A mostly β-strand surface that mixes greasy side chains with charges of both signs sets a binder a chemical problem: how to cover the nonpolar parts without stranding the charged ones. The target presenting it here is Activator of Hsp90 ATPase homologue 1/2-like C-terminal domain-containing protein, possibly just one domain of it, and the binder is a 70-residue minibinder.

Target sequence: MSVDAVLDGDQLIASRQLGADPELVWTMFTTPAHLAAFWGGDHATVTPESVVVDLRVGGTFELETRGPDGSTHRLSFRYEAIDPPNRLVLTEPRTGLTTAISLRPSAGGTSVTIHQRRLPPELQTEQARAGLAGILRRLGAVADELTDERRRSR

Starting binder: MSEDLSPEEREEKERRVRELARKILEFFGVDSSGMSDEELIRAARIIIELGGGELPPDMAENYSLFEKLA

Here is the predicted structure of the unmutated complex.
Amino acid sequence: MSVDAVLDGDQLIASRQLGADPELVWTMFTTPAHLAAFWGGDHATVTPESVVVDLRVGGTFELETRGPDGSTHRLSFRYEAIDPPNRLVLTEPRTGLTTAISLRPSAGGTSVTIHQRRLPPELQTEQARAGLAGILRRLGAVADELTDERRRSR
Amino acid sequence: MSEDLSPEEREEKERRVRELARKILEFFGVDSSGMSDEELIRAARIIIELGGGELPPDMAENYSLFEKLA
Repeated sequence: MSVDAVLDGDQLIASRQLGADPELVWTMFTTPAHLAAFWGGDHATVTPESVVVDLRVGGTFELETRGPDGSTHRLSFRYEAIDPPNRLVLTEPRTGLTTAISLRPSAGGTSVTIHQRRLPPELQTEQARAGLAGILRRLGAVADELTDERRRSR
Repeated sequence: MSEDLSPEEREEKERRVRELARKILEFFGVDSSGMSDEELIRAARIIIELGGGELPPDMAENYSLFEKLA
């Protein structure tokens, strides 16, 4: 059985095959409303109005999440590379954590790979691995819903 | 056993392993520039462990050879 996320030291890589094409998945990673729907993964929620996307190299991606215990946390990333519709690279400036998102055409849909490296030690945990896997699982669920909506619209 | 690789043979093996790792990462769109050799090889191992969908024949060969040499 293939796994959906693997953590090894300061690197964490997750992958998931989606039926949605790369352009739709790109839109999901770059639209505040879509990001709000999936970035919290299985256990956190995103405050929808908190999502900021300044989609340019050097621009900021920010959002607020609320954990299951009610705690809130503001996440802030900087765009390092933007290659539509196939590639986004983010850094967290405080830690140097680098997240590369790759959208490869595959089997009539998209193979999504998220590669995190330079994970600080406090994030080299099973919770972080499961969190990223959950983000991809939610991404898949939202992508399926959007694909179904497009089919119903025509 | 005295079947240890010569320094030249070891260097060639290591060069091949790095090349294979870069090809594996490239296939998934993962940029390897700026990675140390250790980071690169670990990333490739992670990608292989994830497994995944259908691979082109040349990529399946790259996986197999990487696992053999690394």

At the start, the binder's first helix meets target S102 and R104, a loop runs past target R87, H115 and R117, and the second helix lies across target V6, D8, Q11 and I13. All structures are computed, and every effect on binding is a judgement drawn from how a model rates the interface, with nothing measured. Mutations are always in the binder, and each round is compared with the working design, the best so far.

In round 1, what does V30Q do in the binder's loop?

Prediction: Affinity is expected to stay about the same. V30 rests against target H115, and glutamine keeps that contact while adding a hydrogen bond to it. The bond may only repay the cost of taking an amide out of water. Valine stays.

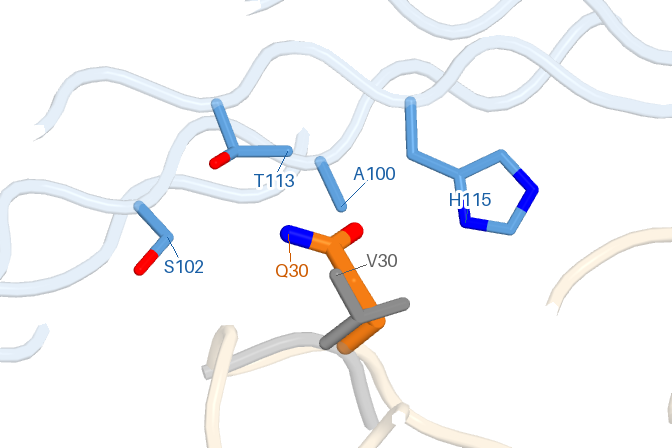
V30Q beside target S102, T113 and H115, with the old side chain gray, the new one orange and target residues blue. These views use one predicted model apiece and draw its polar contacts as dashes; the text follows the consensus of the predictions, so the two can differ.

How does F28L, in the first helix, fare in round 2?

Prediction: It outperforms the working design in silico and is carried forward. F28 makes a backbone hydrogen bond to target S102, whereas leucine only grazes S102, R104 and T113. Binder R42 also trades its hydrogen bond to the backbone of target D8 for packing against that residue. These contacts do not explain the gain.

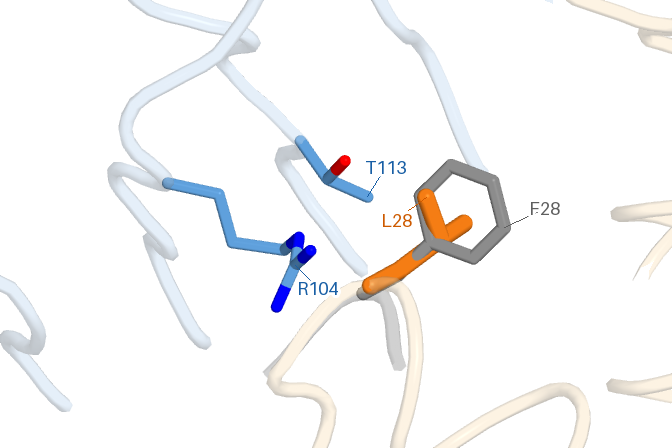
F28L with target R104 and T113.

Round 3 puts R42K+I46A into the second helix. What follows?

Prediction: The pair is predicted to weaken binding and is dropped. R42 packs against target D8 and forms a salt bridge with D10, but lysine hardly reaches either. Alanine keeps the contacts of I46 with target V6 and I13 while losing D8 and Q11. Either shorter side chain could be responsible.

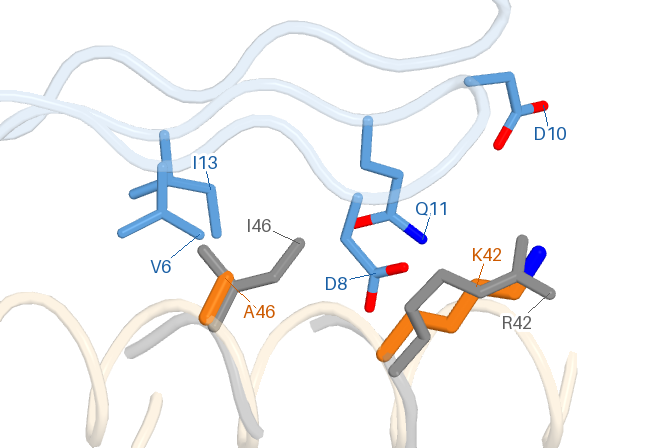
R42K+I46A with target V6, D8, D10, Q11 and I13.

What is the effect of F27Y+V30K in round 4?

Prediction: Affinity is expected to fall sharply, so neither is kept. F27, in the first helix, lies against target R104 and hydrogen-bonds to it through the backbone, while V30 touches target T113 and H115. The variant cannot be placed reliably, leaving the roles of the new hydroxyl and the new charge unresolved.

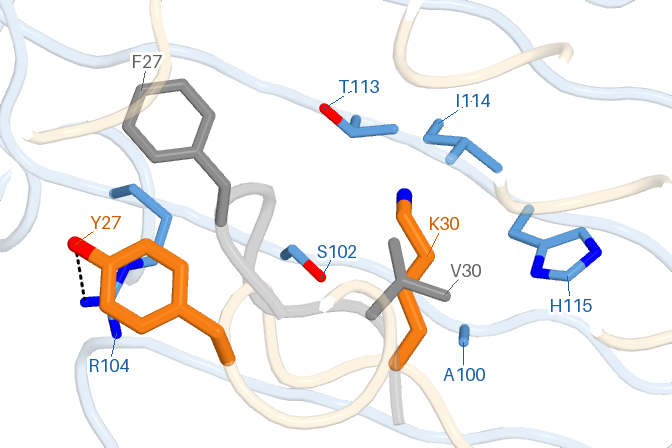
F27Y+V30K with target S102, R104, T113 and H115.

Round 5 tries M35I in the loop. How does it compare?

Prediction: It underperforms in silico, and methionine remains. M35 packs against target H115, whereas isoleucine contacts target R117 instead. Both are hydrophobic, so shape is the likelier issue: a long, flexible chain may reach the histidine ring where a shorter, branched one cannot.

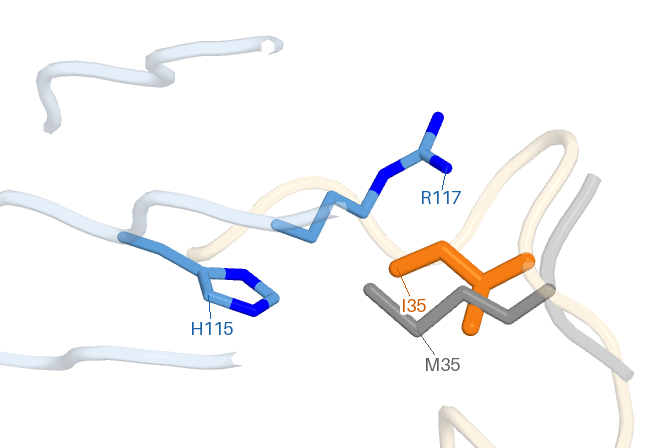
M35I with target H115 and R117.

What happens with G34E+I46F in round 6?

Prediction: Binding is predicted to weaken greatly, and both are discarded. G34, in the loop, only brushes target R117, while I46 sits among target V6, D8, Q11 and I13. No dependable bound arrangement emerges. An aromatic ring may crowd that patch, or the loop may need glycine's flexibility.

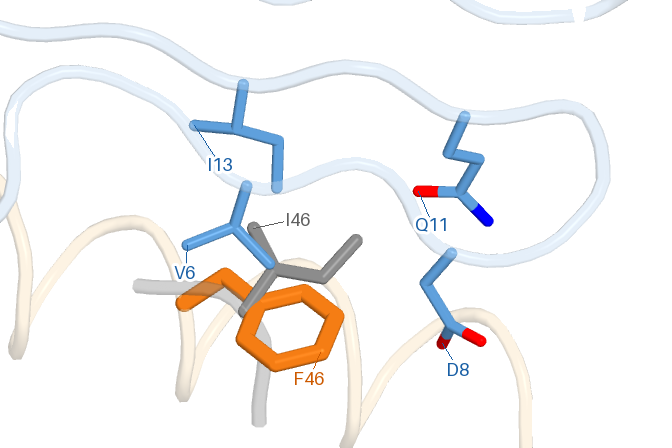
I46F with target V6, D8, Q11 and I13.

And what of I46E alone, in round 7?

Prediction: This mutation is expected to reduce affinity severely, and isoleucine stays. The model finds no convincing placement for the binder. Glutamate would bring a negative charge against nonpolar target V6 and I13 and close to acidic D8, so poor hydration and repulsion are both plausible causes.

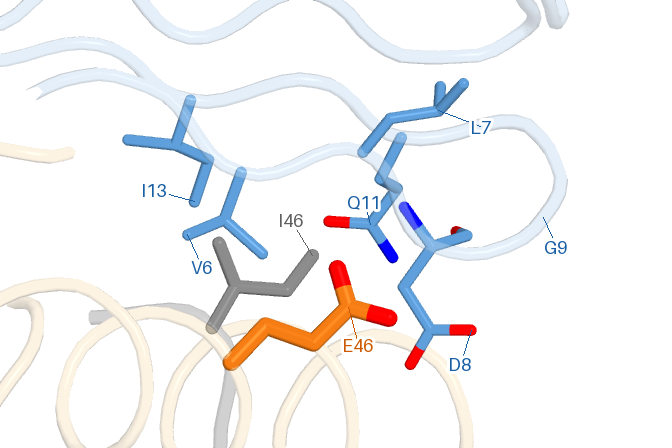
I46E laid onto the earlier design's pose, with target V6, D8, Q11 and I13.

Round 8 combines F27L+L50P. What is the result?

Prediction: The variant falls far short in silico and is set aside. F27 lies against target R104, and L50, in the second helix, covers target D4, A5, V6 and I13. The new complex is too uncertain to read. Proline could distort the helix and remove that cover, but losing the F27 ring may also matter.

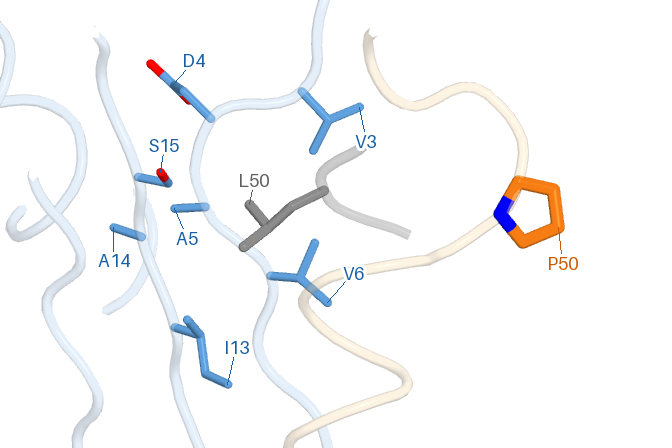
L50P laid onto the earlier design's pose, with target D4, A5, V6 and I13.

How does L28F+R42E change things in round 9?

Prediction: Weaker binding is predicted, so the working design stands. The restored phenylalanine merely skims target T113. E42 packs against target D8 and Q11, but loses the salt bridge to D10 and puts like charges together at D8. That looks unfavorable, although undoing the round 2 mutation could also account for the decline.

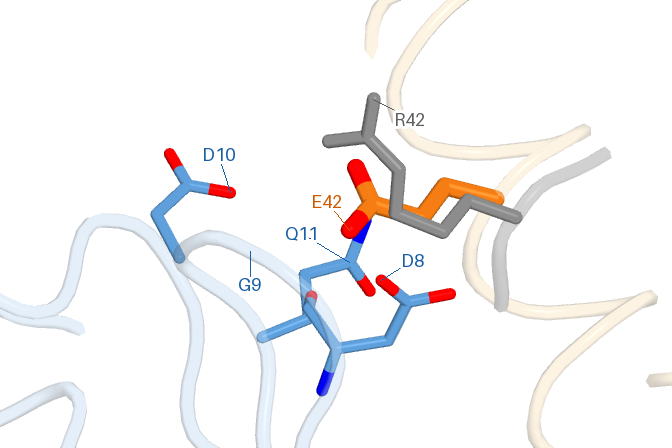
R42E with target D8, G9, D10 and Q11.

In round 10, where does G34Y+I46V lead?

Prediction: A large loss of affinity is expected, and neither is retained. Tyrosine adds bulk to the loop near target R117, and valine trims the side chain facing target V6 and I13. No reliable complex results. Because even alanine at position 46 allows a bound model in round 3, suspicion falls partly on replacing G34, though neither mutation is isolated.

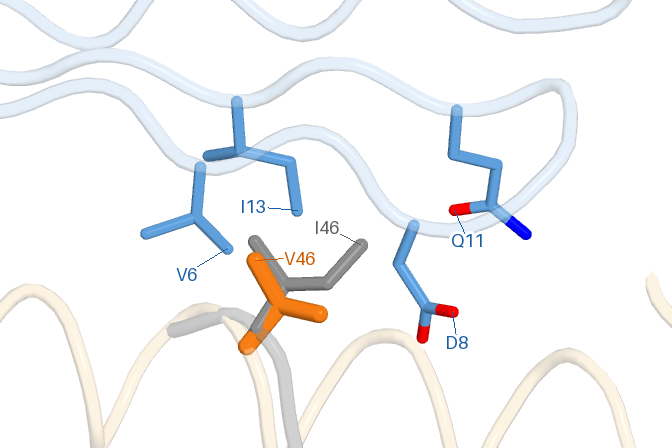
I46V with target V6, D8, Q11 and I13.

Round 11 shortens side chains in the loop and second helix with V30G+I47V. What does that do?

Prediction: The pair is predicted to strengthen binding, and both join the working design. Position 30 largely lets go of target T113 and H115, and position 47 of target I13. Meanwhile binder L25 gains packing against H115, and binder L28 against target S15 and T113. Removing bulk may let the first helix settle closer, but the credit cannot be divided.

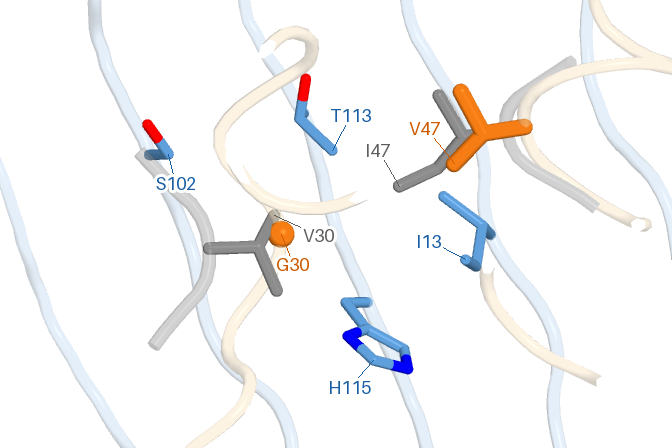
V30G+I47V with target I13, S102, T113 and H115.

What comes of A43V, in the second helix, in round 12?

Prediction: It underperforms by a wide margin in silico, and alanine is kept. Either residue makes only glancing contact with target Q11, I13 and H115. Elsewhere, binder D31 gains a salt bridge to target R117, but binder L25 and L28 lose their new packing. The branched side chain may shift how the helices sit on the target.

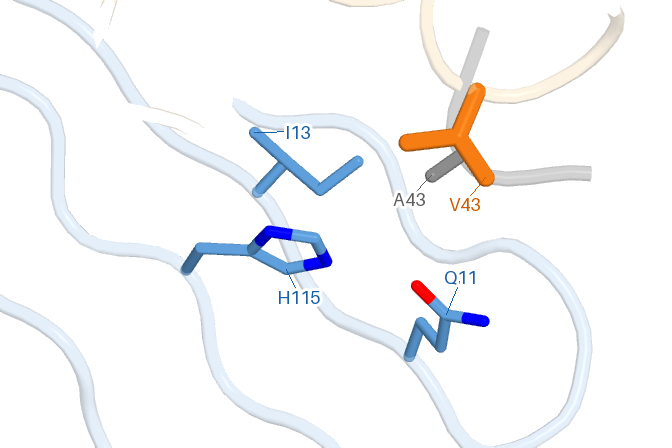
A43V with target Q11, I13 and H115.

Round 13 pairs D31Y+A43S. How is binding affected?

Prediction: It is predicted to become much weaker, and the pair is rejected. In the loop, tyrosine keeps the backbone hydrogen bond to target H115 and packs against target V89, T98 and A100, but forfeits the salt bridge to R87. Serine hydrogen-bonds to target Q11, while binder L28 and M35 lose packing. The new contacts apparently fail to compensate, though either mutation could be at fault.

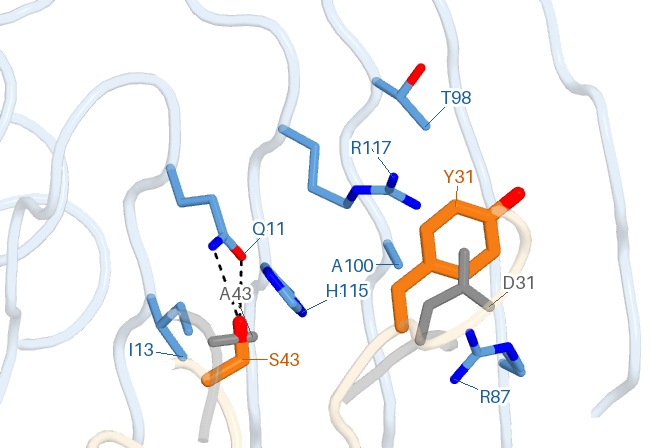
D31Y+A43S with target Q11, R87, T98, A100 and H115.

What does R42H do in round 14?

Prediction: Histidine is expected to reduce affinity, so arginine stays. R42 here hydrogen-bonds to the backbone of target D8 and pairs with target D10. Histidine keeps the backbone bond and adds hydrogen bonding and packing with D8, yet loses the salt bridge. Being shorter and mostly neutral, it probably suits this acidic turn less well.

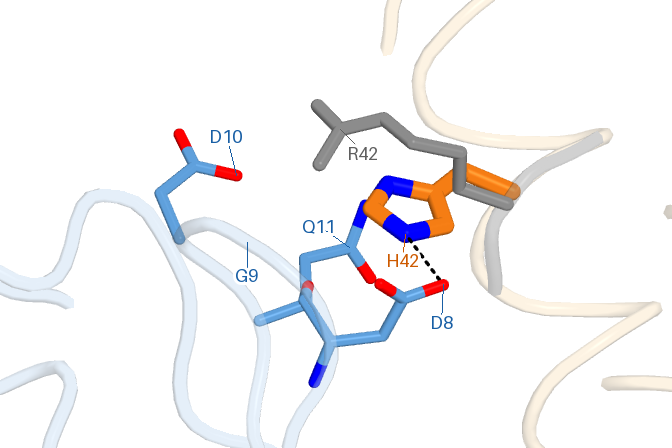
R42H with target D8, G9, D10 and Q11.

How does M35K+V47I perform in round 15?

Prediction: It does far worse in silico and is not adopted. M35 now packs against target H115 and R117, and V47 scarcely meets target I13. The variant has no trustworthy placement. Since earlier designs accommodate I47, lysine's positive charge near R117 is the likelier problem, although that is not tested alone.

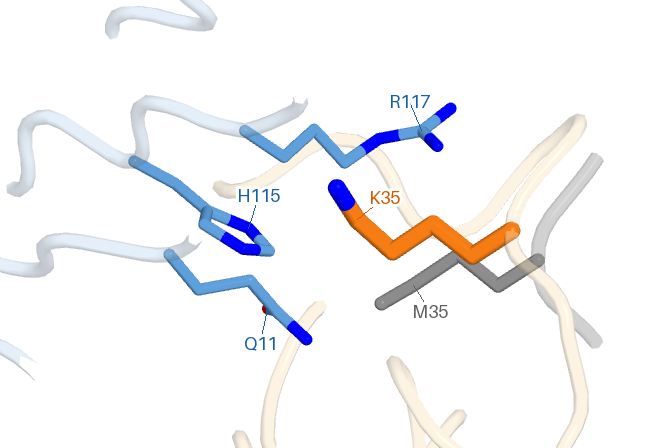
M35K laid onto the earlier design's pose, with target Q11, H115 and R117.

Round 16 brings R42E+A43L. What is the outcome?

Prediction: A steep drop in affinity is expected, and the working design is unchanged. Glutamate replaces the partner of target D10 with a like charge, and leucine adds bulk facing target Q11, I13 and H115. The model cannot settle on a complex. Both changes echo earlier setbacks, but their shares are unknown.

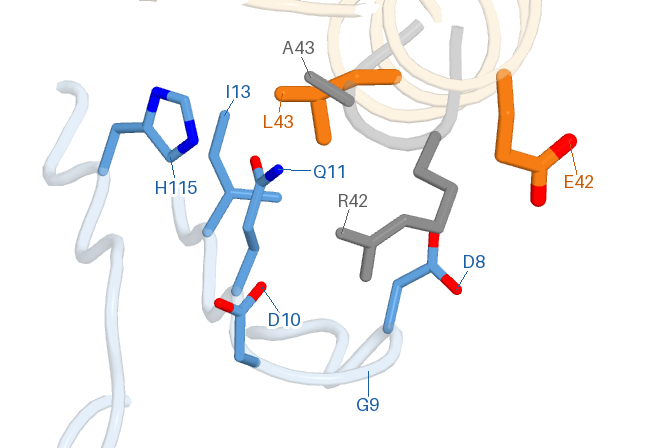
R42E+A43L with target D8, D10, Q11, I13 and H115.

What does D31E+S33D, both in the loop, yield in round 17?

Prediction: The pair is expected to enhance affinity and is carried forward. E31 preserves the salt bridge to target R87, the packing against A100 and the backbone hydrogen bond to H115. D33 loses serine's backbone hydrogen bond to target R117, and binder E39 loses its salt bridge there. The contacts do not account for the improvement, though extra negative charge near the target's arginines might help.

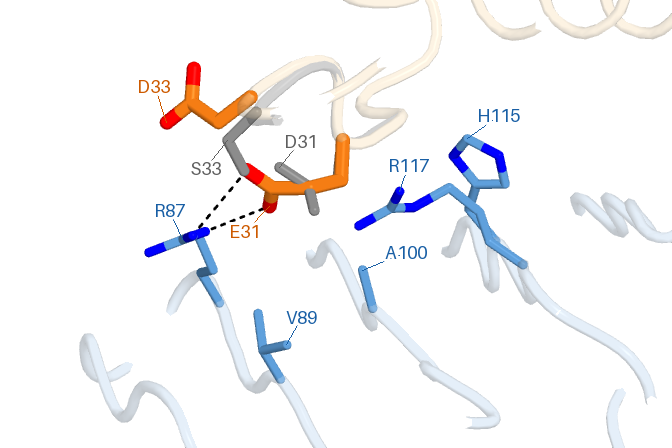
D31E+S33D with target R87, V89, A100, H115 and R117.

In round 18, what is the effect of G30L+E31D?

Prediction: The variant is about level in silico and is not taken up. Leucine packs against target T113 and H115, while aspartate keeps only the salt bridge to target R87. Binder L25 loses H115 and binder L28 loses target S15, but binder E39 regains its salt bridge to target R117. Gains and losses seem to cancel.

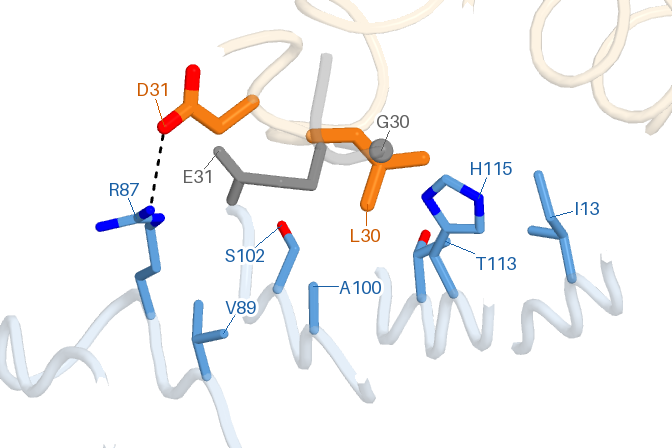
G30L+E31D with target R87, A100, T113 and H115.

The best design overall comes from round 17 and carries F28L+V30G+D31E+S33D+I47V. It far outperforms the starting binder in silico, and its interface is modelled with confidence.

Final binder: MSEDLSPEEREEKERRVRELARKILEFLGGESDGMSDEELIRAARIVIELGGGELPPDMAENYSLFEKLA

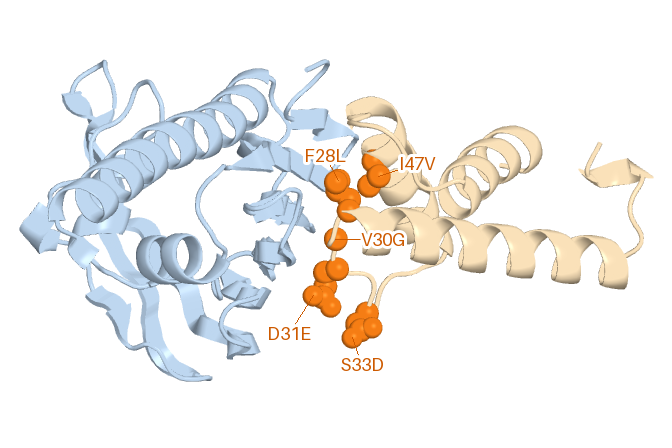
The whole final complex, with the target pale blue, the binder pale orange and side chains that differ from the start as orange spheres.

The predictions favor nonpolar cover for target V6 and I13, supplied by binder I46 and L50, with charged residues at the edges. Arginine at binder position 42 suits target D8 and D10, and an acid at position 31 pairs with target R87. Flexible M35 lies against target H115 and R117. In the first helix, leucine is preferred to phenylalanine at position 28 and ends up against target S15 and T113, with L25 on H115 and the F27 backbone bonded to target R104.

Small residues are favored in places too. Alanine does best at binder position 43, and G30 and V47 help as a pair, although position 30 also tolerates glutamine and, alongside D31, leucine. D33 is supported only together with E31.

The clearest things to avoid, by these predictions, are a negative charge at binder position 46, branched side chains at 35 or 43, and giving up the salt bridge from 42. Replacing F27, G34 or L50 looks risky, but each is tested only with a second mutation. Extra local contacts are an unreliable guide, so the modelled fit of the whole interface deserves more weight.